# Design review: a minibinder against a DUF3788 family protein

A tryptophan sat among the strands of the binding site, part of an aromatic patch bordered by charged side chains. The target was a DUF3788 family protein from candidate bacterial phyla, and the binder had 71 residues. All complexes were modeled, so structures and binding outcomes alike are predictions, not measurements.

Target sequence: MKSEDPTKLITGLINFIRFAYSPEEKTKESKEGEKTIFFRKGGKSLCYIETKNGVYTVTVVIGASLNEKVQQADISLKAKDIFKKAKQFHDGKWLFFEIKTNRDIDDVKSLLAIKRPLRKK

Starting binder: QQEFSKDDFIDFLKYEAQKAASEKGEGSVRIEDKDGNEYFYYASGGEEKAVEVPDEVTDEELDAALNELLN

In silico complex, binder last:
Amino acid sequence: MKSEDPTKLITGLINFIRFAYSPEEKTKESKEGEKTIFFRKGGKSLCYIETKNGVYTVTVVIGASLNEKVQQADISLKAKDIFKKAKQFHDGKWLFFEIKTNRDIDDVKSLLAIKRPLRKK
Amino acid sequence: QQEFSKDDFIDFLKYEAQKAASEKGEGSVRIEDKDGNEYFYYASGGEEKAVEVPDEVTDEELDAALNELLN
């Protein structure tokens, strides 16, 4: 089994997001050292990455117009269950993914690509 | 120290309220930007309402906006 160190996984995801999307990023940090990175692209949220007590949570907001694409996406049953159970807000479904495995990273990457398709070049 | 735009504070508001709503069924948060503007956001049960507070909002106007948000 490949190493599934959450810190290495999230670092790899952050590097991927920076490379693939060149997003604007802002960071909010609490007095307790809890850190949240807010990634934006094109005036819209791309995702949020929270670090709290060694736990990494990635949040992706999926607008209602994308619901069918997510339902058809090749993502894990875990990710589909999170999507199914998420409540529908005006901005979309707010999907919270605790990062534990490489599959969690793959799921997040797939969702980001649905929100903002990568350019072919 | 980062500089935060109004959009950044709206993002922070939405994120914190939505995180609380995901965990507890409802959430609200208030935040102040570098210019002193106050913003708050409320999310509950799949419904949401945002109230943006202009620079010159009085305490009475803020209370009225909060009452509208909760109704």
């Amino acid at each position: 089994m490949k190493s599934e160190d959450p810190t290495k996984l999230i670092t790899g995801l952050i590097n991927f997001i920076r490379f693939a999307y060149s997003p604007e990023e802002k960071t909010k940090e609490s007095k307790e050292g809890e850190k949240t990175i807010f990634f934006r692209k094109g005036g819209k949220s791309l995702c949020y990455i929270e670090t709290k007590n060694g736990v990494y949570t990635v949040t992706v907001v999926i607008g209602a117009s994308l619901n069918e694409k997510v339902q058809q996406a090749d993502i894990s049953l875990k990710a589909k269950d999170i999507f199914k159970k998420a409540k529908q807000f005006h901005d979309g479904k707010w999907l919270f993914f605790e990062i534990k495995t490489n599959r969690d990273i793959d799921d997040v990457k797939s969702l980001l690509a649905i929100k903002r398709p990568l350019r072919k070049k | 120290q980062q500089e935060f735009s109004k959009d950044d504070f709206i993002d922070f508001l939405k994120y914190e309220a939505q995180k609380a709503a995901s965990e507890k069924g409802e959430g609200s948060v208030r935040i102040e930007d570098k210019d002193g503007n106050e913003y708050f956001y409320y999310a509950s049960g799949g419904e949401e309402k945002a109230v943006e507070v202009p620079d010159e909002v009085t305490d009475e106007e803020l209370d009225a906006a909060l009452n509208e948000l909760l109704n």

The starting binder laid its first helix across the patch and its N-terminus against target K26 and T27. Each variant changed the template, meaning the best binder so far.

## The aromatic patch and its neighboring loop

The E3D/Y15S variant was predicted to bind far less strongly than the template. Binder Y15 had rested against target T36, F38, Y48 and T59, while binder E3 made a backbone hydrogen bond to target K26. The variant could not be placed reliably. Losing the ring was the likelier cause, but the changes were not separated.

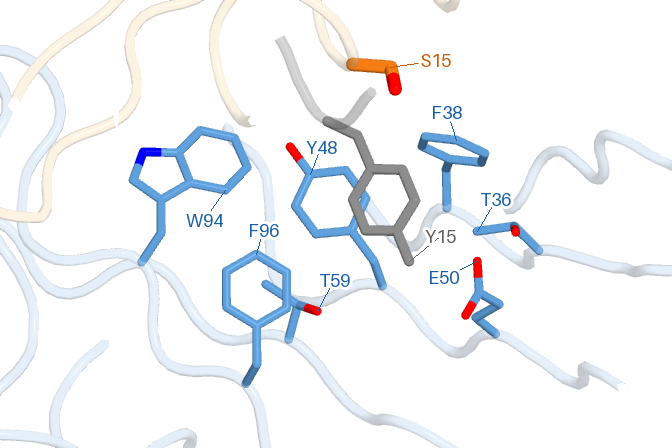
Y15S overlaid on the template's pose, with the old side chain gray, the new one orange and target residues, including F38, Y48 and W94, blue. The close-ups each come from a single predicted structure, whose polar contacts are dashed; the text counts only contacts that most of the models share.

Against the template, G46L/E48M lost on predicted affinity. Binder G46 had only grazed target K87 to F89, whereas leucine met target Q88 and formed a backbone hydrogen bond with H90. Methionine kept the glutamate's contact with target F89 and removed a like charge near D91, but gave up its hydrogen bond to the H90 backbone.

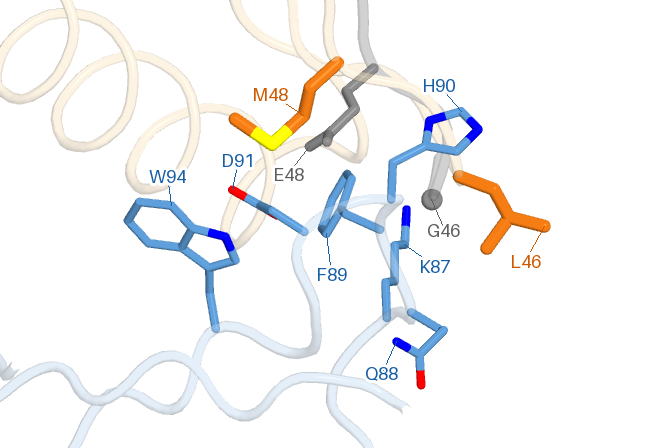
G46L/E48M beside target Q88, F89, H90 and D91.

Introduced alone, G46L also lowered computed affinity. The leucine found no lasting partner. Binder L62 and D63 reached target K28, but binder Q2 stopped packing against target T27 and binder K14 lost its salt bridge to target D91. The binder loop may have needed glycine's flexibility.

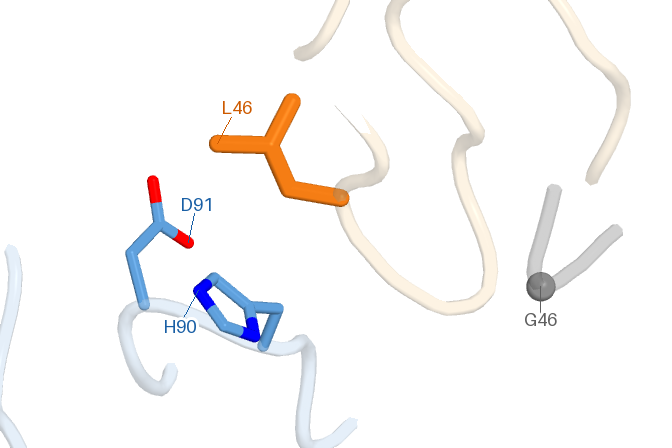
G46L near target H90 and D91, with the old binder overlaid on the new pose.

## The strand around target K26

D8E/F12I was predicted to bind more strongly and became the template. Binder E8 kept the salt bridge to target K26, and binder I12 still lay against target F38. In the binder's second helix, D59 and D63 gained salt bridges to target K28, and L62 packed against that lysine. A longer acid or a smaller hydrophobic side chain may have let the binder settle better, though neither was tested alone.

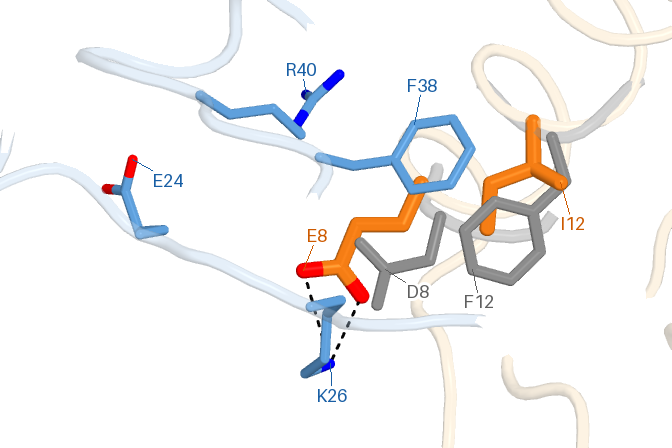
D8E/F12I with target E24, K26, F38 and R40.

E3V won on modeled affinity and was carried forward too. The backbone hydrogen bond to target K26 persisted, so the contacts did not explain the gain. Valine's preference for strands may have steadied this part of the binder.

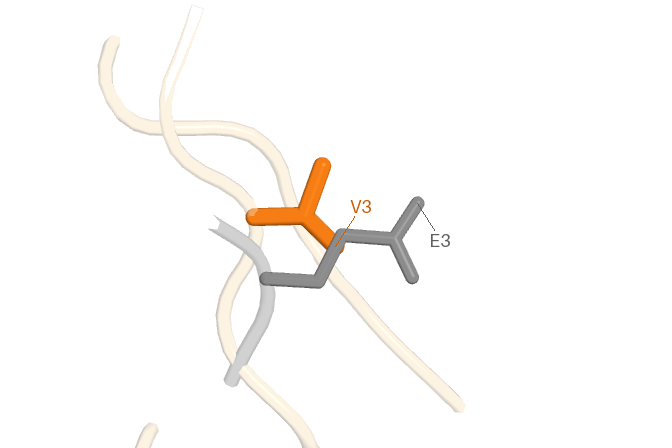
E3V, with no target residue close enough to be drawn.

## The first helix and the loop beyond it

K19L severely compromised predicted affinity. Binder K19 had paired its charge with target E50 and laid its chain against F96, whereas leucine scarcely reached either. Binder D11 also lost contact with target Y48, although binder D7 gained a salt bridge to target R40. The position appeared to need lysine's reach and charge.

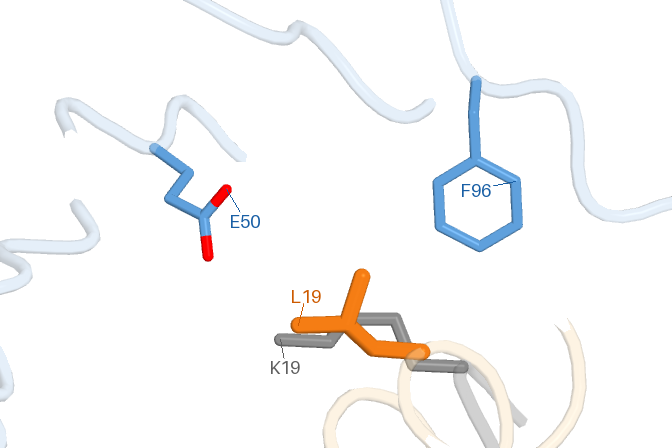
K19L beside target E50 and F96.

The Y15L variant was expected to bind less strongly than the template. Leucine retained contact with target F38, Y48, T59 and W94, exchanging T36 for E50, while binder E16 came near the like charge of target E50. A branched side chain probably covered this broad patch less well than a flat ring.

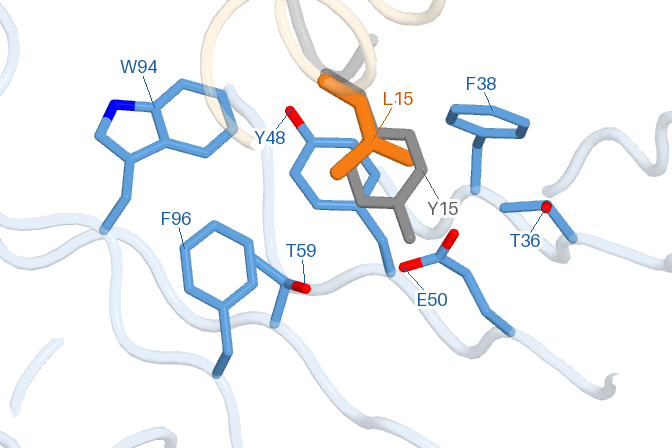
Y15L among target T36, F38, Y48, E50, T59 and W94.

E26W lost heavily on computed affinity. Binder E26 had merely brushed target K87, and tryptophan held no stable contact. So small a difference explained little, though lost long-range attraction or a disturbed loop was possible.

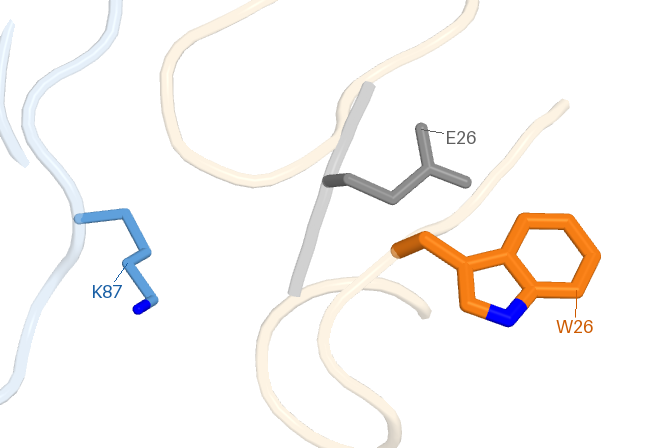
E26W near target K87.

Together, I12F/V51A sharply reduced predicted affinity. Phenylalanine touched target K28 and T36 as well as F38, but binder Y15 lost target F38, and binder D11 traded its contacts with target Y48 for a backbone hydrogen bond. Binder position 51 had no persistent target contact in either form. The ring may have crowded its neighbors, or alanine may have weakened the fold.

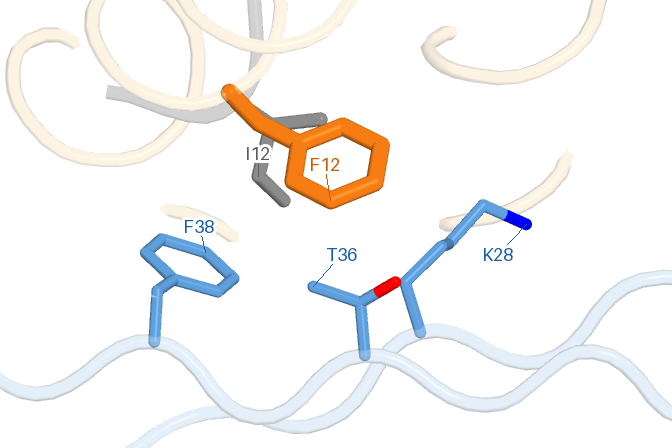
I12F against target K28, T36 and F38.

Y15A/E26Q was modeled as binding much more weakly than the template, and it had no dependable pose. Alanine removed the ring that had spanned the target's aromatic patch, and glutamine removed a charge near target K87. The result fitted the other losses at binder position 15 without isolating that change.

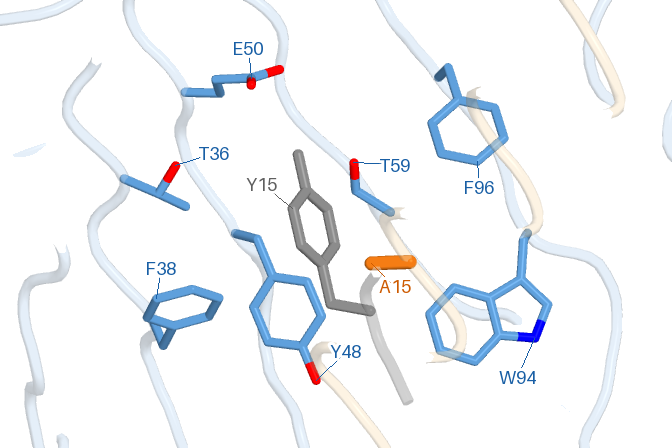
Y15A facing target T36, F38, Y48, T59 and W94.

## The contacts with target R40 and K28

D11N fell far behind the template on predicted affinity. Binder D11 had packed against target R40 and Y48, forming a salt bridge with the first and a hydrogen bond with the second. Asparagine kept only the hydrogen bond, the pose shifted, and binder D59 lost its bridge to target K28. Since the two side chains are similar in size, charge was probably decisive.

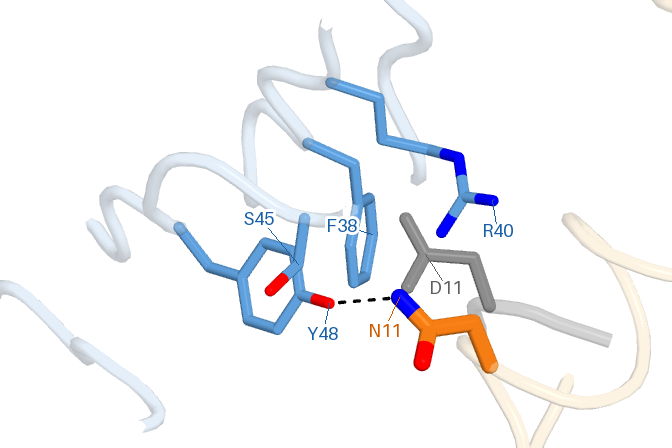
D11N with target F38, R40, S45 and Y48.

D59Y greatly diminished computed affinity. Tyrosine replaced the salt bridge to target K28 with packing and a hydrogen bond to the backbone of target E29, and binder L66 also met target K28. These additions apparently could not make up for the charge pair.

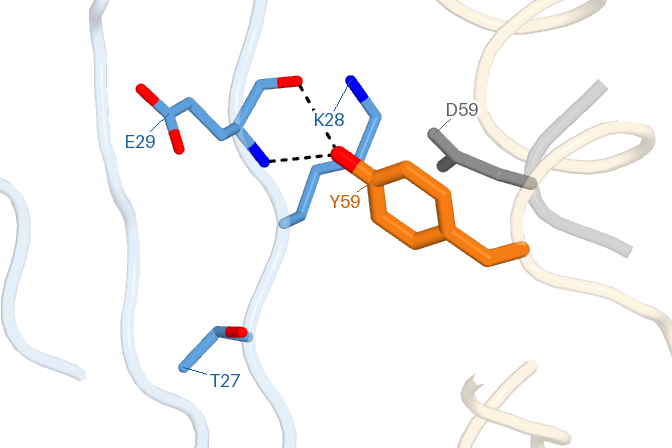
D59Y beside target T27, K28 and E29.

The D63E variant was predicted to bind far less tightly. Glutamate preserved its own salt bridge to target K28, but binder D59 lost its bridge, and binder I12 now touched the lysine. The extra methylene may have disrupted an arrangement in which two acids shared one partner.

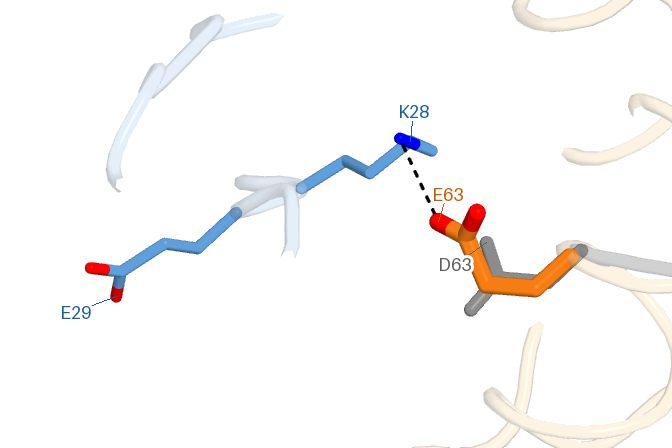
D63E beside target K28 and E29.

## The flanks of the interface

K14I/E26R lost by a wide margin on modeled affinity. Isoleucine lay against target W94 as lysine had, while arginine gave up the glutamate's glancing contact with target K87. The contacts left the loss largely unexplained, though both changes altered charge, and replacing binder E26 alone had already been costly.

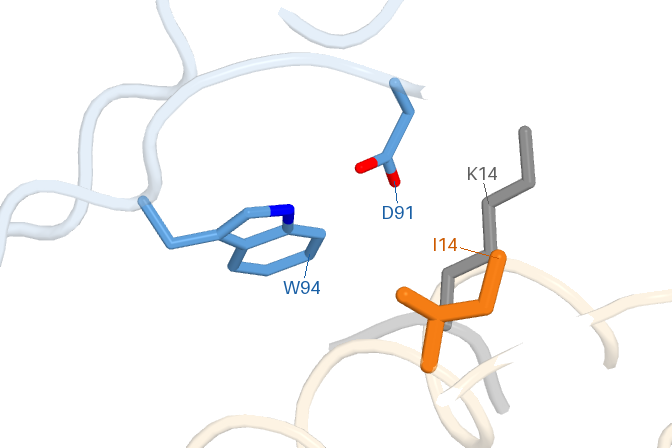
K14I near target D91 and W94.

G27M/D63Q reduced predicted affinity. Methionine lost glycine's faint contact with target K87 and F89, and neither binder Q63 nor D59 bridged to target K28. Binder K19 also slipped off target F96. Binder E16 paired with target K28 instead, perhaps cushioning the loss.

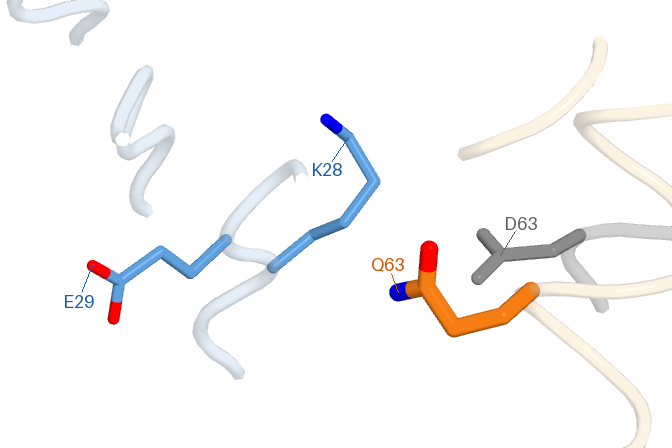
D63Q near target K28 and E29.

E8R/K14R was expected to bind far more weakly than the template. Binder E8 had paired with target K26 and binder K14 had leaned on target W94, but the variant's placement was uncertain. Repulsion between binder R8 and target K26 was plausible, although K14R may have contributed.

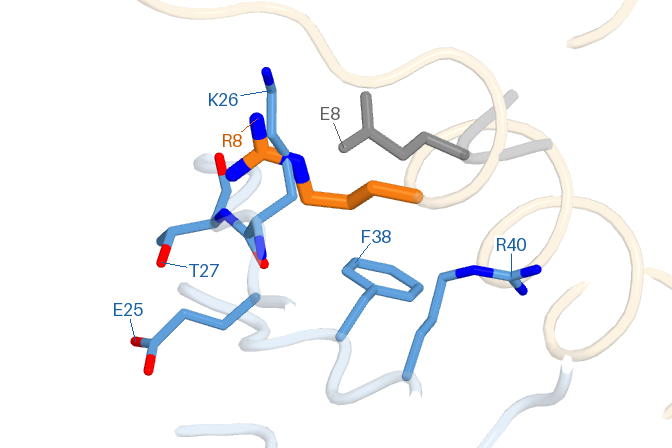
E8R overlaid on the template's pose, near target K26, F38 and R40.

G27W trailed the template on computed affinity. Tryptophan packed against target F89, which glycine had only skimmed, but binder S22 lost contact with target F96. Bulk in the loop may have displaced the adjoining helix end.

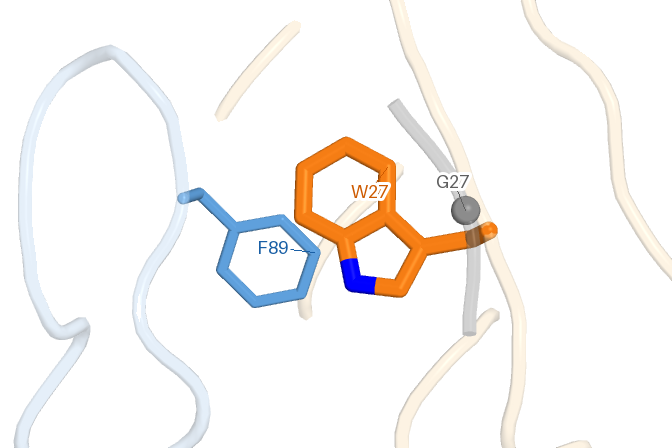
G27W beside target F89.

## The interface as a whole

The best design carried E3V/D8E/F12I and was predicted to bind far more strongly than the starting binder.

Final binder: QQVFSKDEFIDILKYEAQKAASEKGEGSVRIEDKDGNEYFYYASGGEEKAVEVPDEVTDEELDAALNELLN

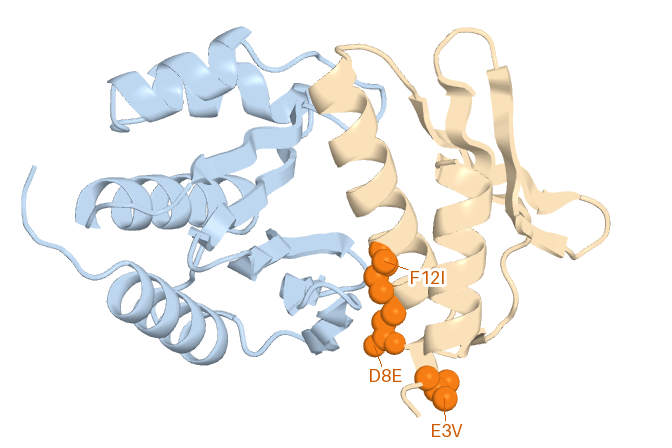
The final complex, with the target pale blue, the binder pale orange and the E3V/D8E/F12I side chains as orange spheres.

The predictions favored a tyrosine at binder position 15, covering target T36, F38, Y48, T59 and W94, with complementary charges around it. They preferred aspartate at binder position 11 for target R40 and Y48, lysine at 19 for target E50 and F96, and aspartates at 59 and 63 sharing target K28. Valine suited binder position 3, where the contact ran through the backbone. Binder E8 against target K26 and binder I12 against target F38 were favored as a pair.

The models disfavored shrinking binder Y15, removing the charges of these salt bridges, lengthening binder D63, and placing bulky side chains at binder loop positions 26, 27 and 46. Added packing did not compensate when it came at the cost of a central charge pair.